Target, a type II toxin-antitoxin system YafO family toxin from Glaesserella parasuis: MVEIYLSPFVIMTDGLAKLINDLMLLEQSMGHFRPDTIGNWGAFEENPRAMLALVKKVHVAVSNEDFERWKKKTGQNRKSDNYLIYTKHELEENTFLILDFITPDAHQKIKSKLSDIVLFAEIFQNCHSAKIAEHFRRFEEIK

Starting design, a 94-residue minibinder: MSKLEELKKAFGAEKAEIVSEEEALKIIKEAEKEGKEYLPLNLAENKVLIFVVKGEGAKKIINKLPREVVEELASIMLSGEKGGEKFVEVLEES

Backbone model:
């Protein structure tokens, strides 16, 4: 069973919910199943704090233009300006925090946002399971 | 002047409000339609702090929440308290 939490930067929409589910298919398959919405998958290797907090991103396709550009590309070559940013808890099994969804212009916008994103990733990584729900909202919540 | 009104003025925001999730989505859609920048922070169940910023003023930071907001929320969470709910109480205190 997967436990998914949301940082304060996340506002849920139906589109984002689908992307989060697709991300879990990628993560749980260890990359063997890459949904058509998910492209480049990586870390923020130039940022030591982000690396220590296990912050990762996936490029995602959201517009028809994104999908058209991706028809000629596969796997890690599928890049976009829409980032779904998350972290997997190092110690709590199958536990994830969705940190932010940045669209459009993600590669520029991330420059000013990354330090704040990492701050909440650090808080999450230092929480045990009982405390996570005190600080972060659950993804499975239905209005 | 409430803390929220102080933040609105300091950030130069056209709007700085704590609203429901439903209302936040409406505000976002309207801001996108009008070409305005918006910055939401989902603090607690049905409590979203949302800033709307018009093109005049603080363009250099329109993609980032005020530092005080982020740092204060993080400080409350690190203290072991319910961060978002506590922060809403702080912001709404008159």
């Amino acid at each position: 069973m997967v436990e998914i939490y949301l940082s304060p930067f996340v506002i849920m929409t139906d589109g984002l919910a689908k992307l989060i589910n697709d991300l879990m298919l990628l993560e749980q398959s260890m990359g063997h199943f890459r949904p058509d919405t998910i492209g480049n998958w990586g870390a923020f290797e130039e940022n030591p704090r982000a690396m220590l907090a296990l912050v990762k991103k996936v490029h995602v396709a959201v517009s028809n233009e994104d999908f058209e550009r991706w028809k000629k590309k596969t796997g890690q070559n599928r890049k976009s300006d829409n980032y779904l940013i998350y972290t997997k808890h190092e110690l709590e099994e199958n536990t994830f925090l969705i940190l932010d969804f940045i669209t459009p212009d993600a590669h520029q916008k991330i420059k000013s946002k990354l330090s704040d994103i990492v701050l909440f990733a650090e808080i999450f990584q230092n929480c045990h399971s009982a405390k996570i729900a005190e600080h972060f909202r659950r993804f499975e919540e239905i209005k | 002047m409430s803390k929220l009104e102080e933040l609105k003025k300091a950030f130069g925001a056209e709007k700085a409000e704590i609203v429901s999730e439903e209302e936040a989505l409406k505000i976002i859609k309207e801001a996108e339609k009008e070409g305005k920048e918006y910055l939401p922070l989902n603090l607690a169940e049905n409590k979203v702090l949302i800033f709307v910023v018009k093109g005049e003023g603080a363009k250099k930071i329109i993609n980032k929440l005020p530092r005080e907001v982020v740092e204060e929320l993080a400080s409350i969470m690190l203290s072991g308290e319910k961060g978002g709910e506590k922060f809403v109480e702080v912001l709404e205190e008159s």

All structures and effects on binding were computational predictions, not measurements.

## Mutant 1: K82H

K82H made little or no difference to predicted binding. The binder's loop lysine had only grazed target E134, whereas the histidine formed a backbone-to-backbone hydrogen bond with it. Neighbouring binder E81, however, lost its backbone hydrogen bond to target H135 and came near the like charge of E134, so gains and losses may have cancelled. The starting sequence remained the working design.

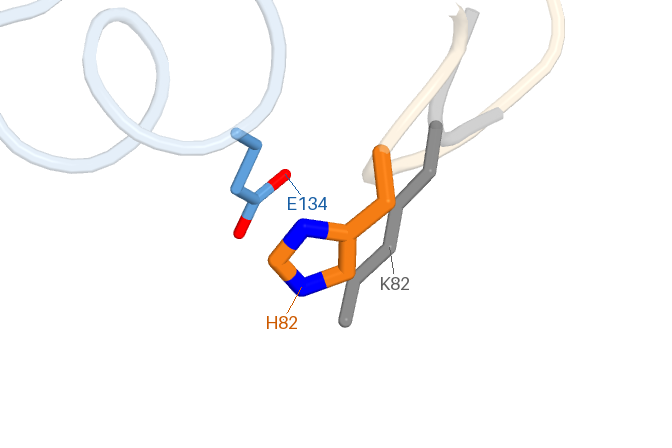
K82H beside target E134, with the old side chain in gray, the new one in orange and the target residue in blue. Dashes in these pictures mark polar contacts in a single prediction; the description keeps to bonds found in a majority of the models.

## Mutant 2: E45H and E81N

The E45H/E81N mutant was predicted to bind far more loosely than the working design and was dropped. Binder position 45 lost its faint contact with target R137, position 81 lost its backbone hydrogen bond to target H135, and binder N42 no longer rested against target I11. Removing two loop carboxylates may have worsened the charge match with this part of the target, but neither change was tested alone.

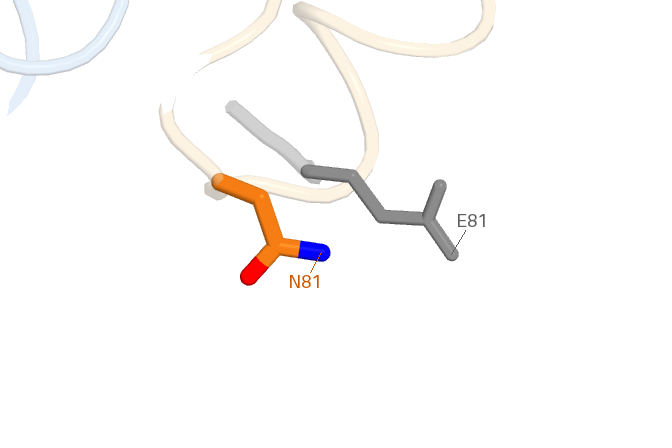
E81N, with no target residue near enough to be drawn.

## Mutant 3: L25I and G80N

Against the working design, L25I with G80N won on computed binding. In binder helix 2, leucine had contacted target I11, and the β-branched isoleucine reached T13 as well. Nearby, binder E21 gained a hydrogen bond to the backbone of target M12, while N80, in a binder loop, only brushed target H135. The contacts suggested a better seating of helix 2, although credit could not be divided between the changes. Both were carried forward.

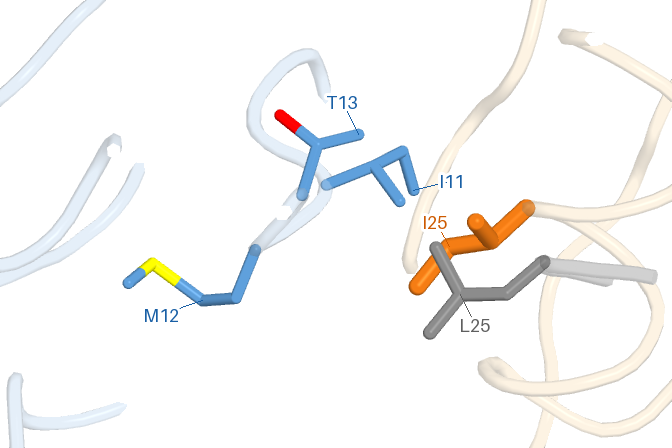
L25I with target I11, M12 and T13.

## Mutant 4: N42E and K82R

Predicted binding of the N42E/K82R mutant was far weaker than that of the working design. In binder strand 2, E42 kept the backbone hydrogen bond to target P8 and traded packing against I11 for a salt bridge with R137. Binder K82 had been hydrogen bonded to target E134 through the backbone, but arginine found no stable contact. The new salt bridge evidently did not offset the cost of the pair, and neither change was kept.

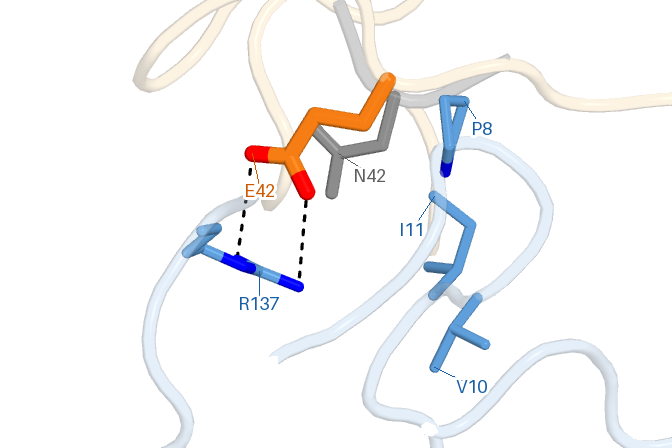
N42E with target P8, V10, I11 and R137.

## Mutant 5: K29N and R67K

With K29N and R67K, the binder was predicted to perform like the working design. Position 29 lost only a marginal contact with target D14. In binder helix 3, K67 gave up arginine's hydrogen bond to the backbone of target S112 but preserved the hydrogen bond to S115 and the salt bridge with D116. Either positive side chain therefore seemed adequate there. The working design was unchanged.

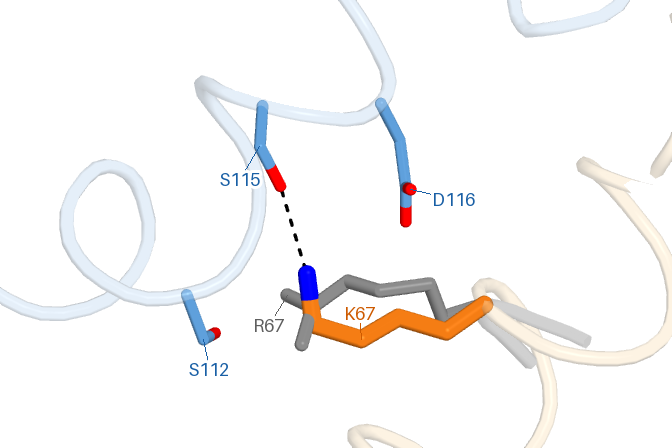
R67K with target S112, S115 and D116.

## Mutant 6: V70L

In silico, the affinity of the V70L mutant declined relative to the working design. Valine in binder helix 3 lay against target F9, D116 and F120, and leucine reached no additional partner. Binder R67 gained a hydrogen bond to the backbone of target S115 but also approached the like charge of target R49. The larger side chain may have crowded a site that valine already filled, and V70 was retained.

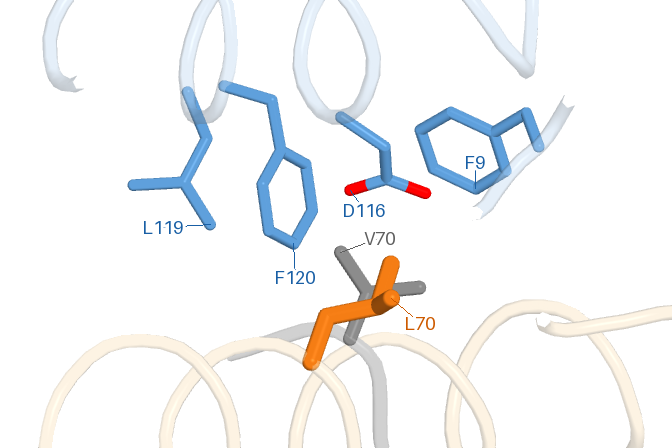
V70L with target F9, D116, L119 and F120.

## Mutant 7: E21Q and M77Y

E21Q together with M77Y was predicted to impair binding severely, and both were discarded. Binder E21 had formed a salt bridge with target R137 and a hydrogen bond to the M12 backbone, while binder M77 had nestled among target F120, I123, H135 and F136. The mutant could not be placed reliably on the target, so its contacts were unknown. Loss of the charge, replacement of a flexible chain by a rigid ring, or both could have been responsible.

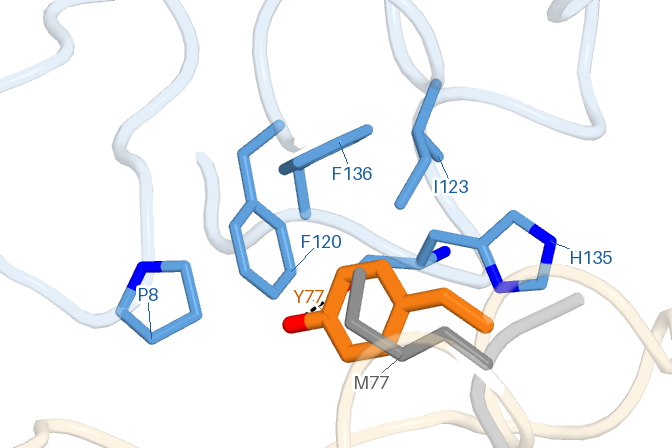
M77Y with target P8, F120, I123, H135 and F136.

## Mutant 8: V70M

The V70M mutant was predicted to bind more loosely than the working design and was set aside. Methionine met the same target residues as valine (F9, D116 and F120), while binder L73 lost contact with target P8. As with leucine, a longer hydrophobic chain brought no new partner, suggesting that compact valine let helix 3 sit better against the target.

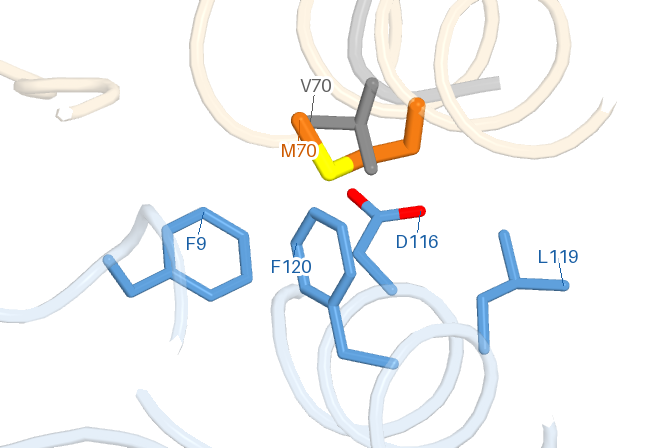
V70M with target F9, D116, L119 and F120.

## Mutant 9: P40A

P40A beat the working design on modelled binding and was carried forward. Proline and alanine at this position in binder strand 2 both lay against target I11, so the contacts did not explain the gain. Alanine has a backbone NH and lacks proline's ring constraint, and may have let the strand relax while still offering I11 a small nonpolar surface.

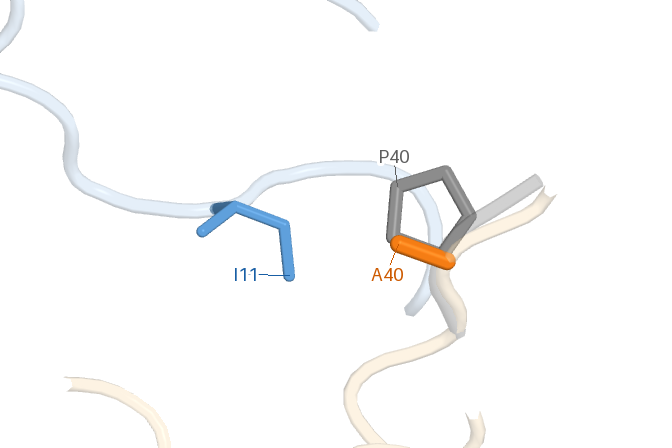
P40A with target I11.

## Mutant 10: N42Q

For N42Q, computed binding was on par with that of the working design. Glutamine preserved the backbone hydrogen bond to target P8, but its longer side chain leaned on target R137 instead of P8 and hydrogen bonded to the arginine. Possibly offsetting this, binder E21 lost its hydrogen bond to target M12, and binder I25 its contact with target I11. The change was not adopted.

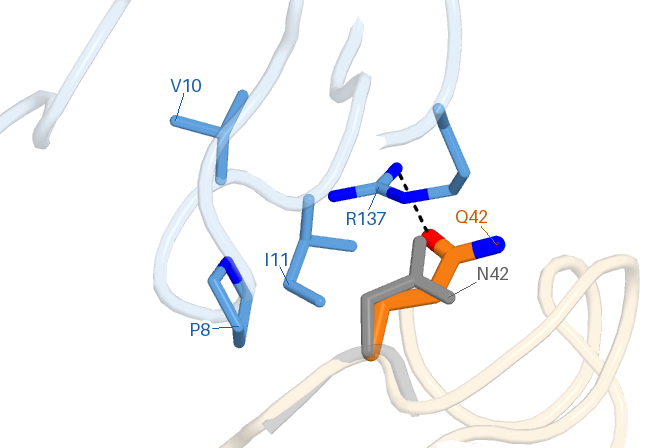
N42Q with target P8, V10, I11 and R137.

## Mutant 11: N42E

With N42E alone, the binder was expected to perform like the working design, and asparagine stayed. Binder E42 kept the backbone bond to target P8 and formed a salt bridge with target R137, but binder E21 lost its own bridge to that arginine. One ion pair had apparently replaced another. This result pointed to K82R, or the combination, as the liability in mutant 4, although that mutant had also lacked P40A.

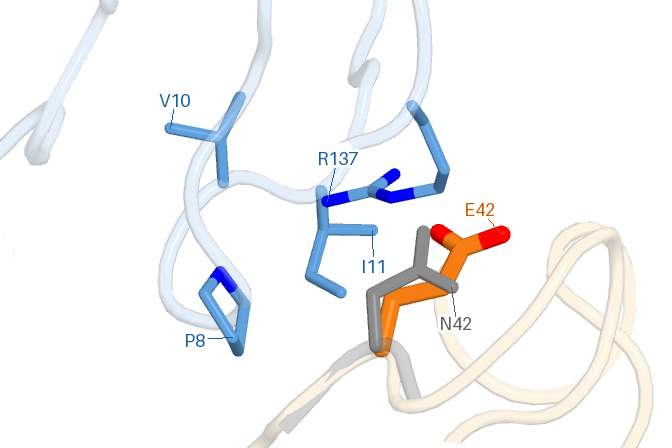
N42E with target P8, V10, I11 and R137.

## Mutant 12: A40G and K82P

The modelled affinity of the A40G/K82P mutant fell far below that of the working design. Without its methyl group, binder position 40 only skimmed target P8, F9 and I11. Proline at binder position 82, which has no backbone NH to donate, lost the backbone hydrogen bond with target E134. Either loss could have mattered, and new contacts elsewhere, including binder A74 against target F120, did not compensate. Neither change was kept.

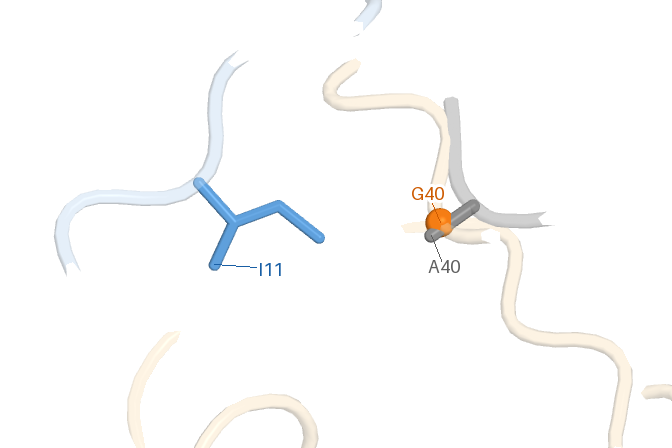
A40G with target I11.

## Mutant 13: L41Q

L41Q was predicted to weaken binding greatly. Leucine in binder strand 2 had covered target P8 and F9, whereas glutamine held only P8, and binder I25 also lost contact with target I11. A polar amide was presumably a poor partner for these nonpolar rings, and added contacts along binder helix 3 did not rescue the mutant. L41 was retained.

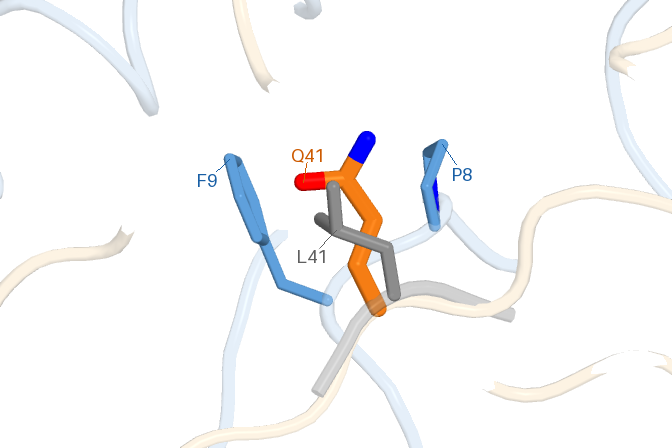
L41Q with target P8 and F9.

## Mutant 14: E81W

The E81W mutant was expected to be a looser binder than the working design and was not kept. The loop glutamate had rested against target E134 despite their like charges. Tryptophan removed that repulsion, formed a backbone hydrogen bond with E134 and lay against target R137. These seemingly favorable contacts did not account for the decline, though a bulky aromatic ring may have been ill suited to such charged surroundings.

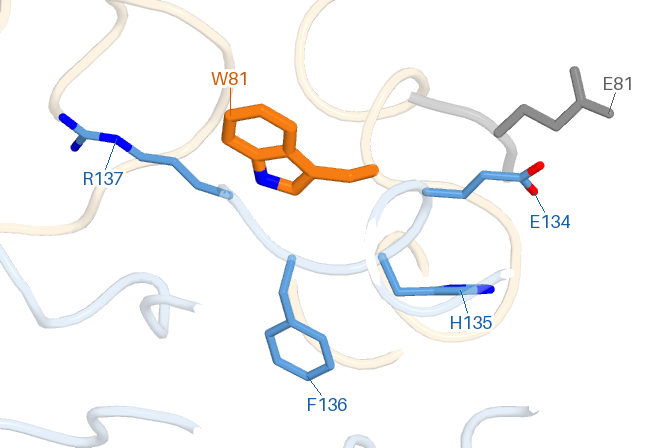
E81W, with the old binder laid onto the new pose, beside target E134, H135, F136 and R137.

## Mutant 15: P66R

Against the working design, P66R won on predicted binding by a wide margin, and it was carried forward. Proline in binder helix 3 had scarcely reached target D116. Arginine formed a salt bridge with D116, hydrogen bonded to the side chain and backbone of target S112, and lay along target F9, K113 and D116. Its aliphatic stem and charged tip appeared to match a site where an aromatic ring adjoined an acid, outweighing the lost packing of binder N42 against target P8.

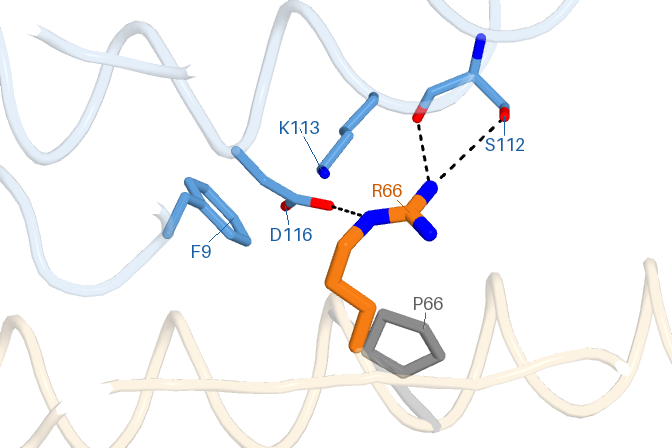
P66R with target F9, S112, K113 and D116.

## Mutant 16: N42I

Predicted binding of the N42I mutant matched that of the working design, which stayed as it was. Isoleucine kept the backbone hydrogen bond to target P8 and added packing against target P8, I11 and R137, without evident benefit. Asparagine, glutamine, glutamate and isoleucine all supported that bond, suggesting that the backbone mattered more than the side chain at binder position 42.

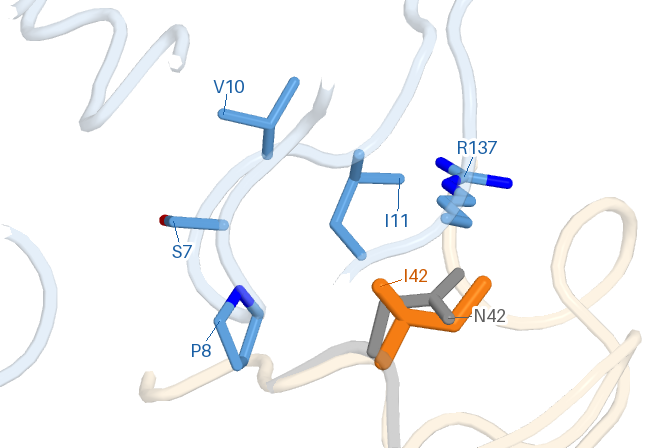
N42I with target S7, P8, V10, I11 and R137.

## Mutant 17: L73Y and M77Y

With L73Y and M77Y, the binder was predicted to underperform the working design. In binder helix 3, Y73 kept leucine's contacts with target P8 and F120. Binder Y77 gained a hydrogen bond to the backbone of target H135 but lost methionine's contact with F120. The rigid, partly polar rings may have fitted this hydrophobic surface less well. M77Y had also featured in mutant 7, but neither mutant isolated its effect. Both changes were dropped.

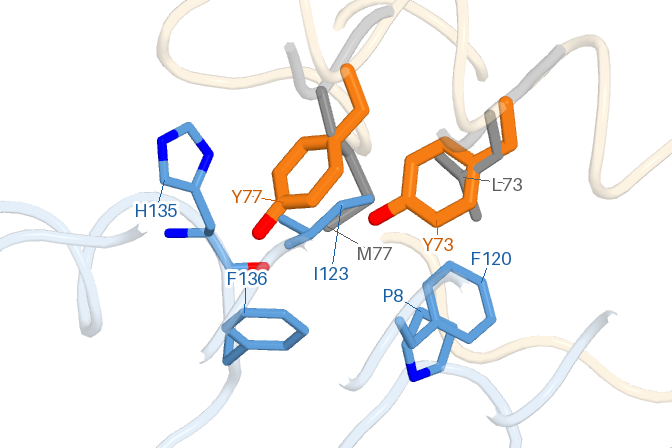
L73Y and M77Y with target P8, F120, I123, H135 and F136.

## Mutant 18: V48W and R66L

In silico, the affinity of the V48W/R66L mutant declined relative to the working design, and neither change was kept. Binder L66 still touched target F9 but could not reproduce arginine's polar bonds to S112 and D116. In binder strand 3, W48 reached target V10 as well as I11, while binder E21, I25 and I28 lost contacts with target M12, T13 and I11, respectively. The missing arginine, displacement of helix 2 by tryptophan, or both may have caused the decline.

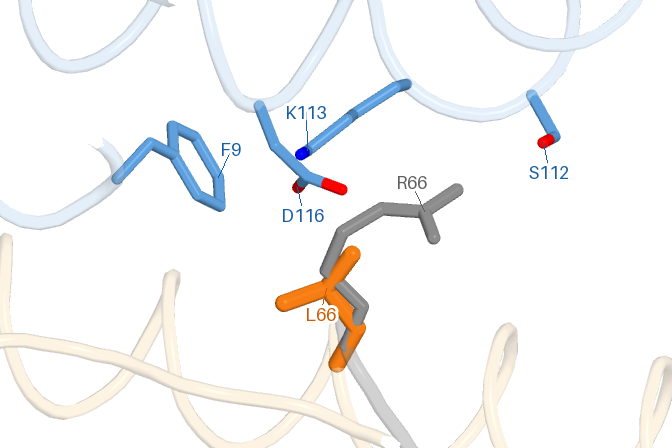
R66L with target F9, S112, K113 and D116.

## Final design

The best design carried L25I, P40A, P66R and G80N. Its interface was modelled with confidence, and it was predicted to bind far better than the starting design.

Final sequence: MSKLEELKKAFGAEKAEIVSEEEAIKIIKEAEKEGKEYLALNLAENKVLIFVVKGEGAKKIINKLRREVVEELASIMLSNEKGGEKFVEVLEES

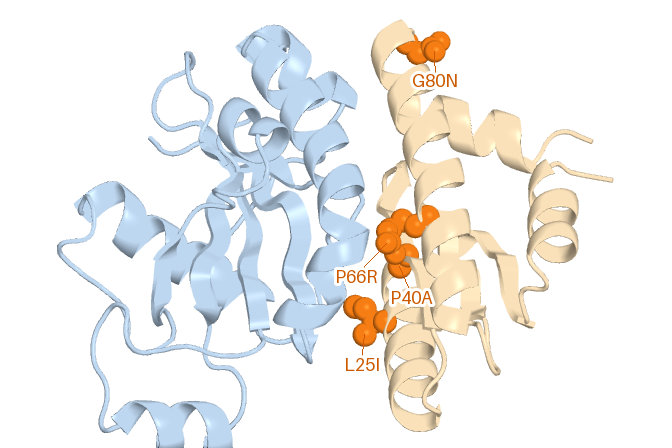
The whole final complex, with the target in pale blue, the binder in pale orange and the side chains that differ from the start as orange spheres.

## What the predictions favored

The predictions favored a hydrophobic centre of closely fitting side chains. Binder L41 covered target P8 and F9, and binder I25, I28, A40 and V48 surrounded target I11, with alanine preferred to proline at position 40. Along binder helix 3, V70, L73, M77 and L78 together covered target P8, F9, F120, I123 and F136.

Around this centre, the predictions favored complementary charge, most clearly an arginine at binder position 66 reaching target S112 and D116. Binder R67 also paired with D116, and lysine seemed an acceptable substitute. Binder E21 paired with target R137, and in the final model binder E81 paired with target K131, a possible reason why both mutants replacing E81 fared poorly. Binder position 42 accepted varied side chains while its backbone bonded to target P8.

The predictions argued against a polar amide at binder position 41, longer side chains at 70 and tryptophan at 81. With less certainty, because the changes came in pairs, they also disfavored removing the charge at 21, 45 or 66, glycine at 40, tryptophan at 48, tyrosine at 73 or 77, and arginine or proline at 82.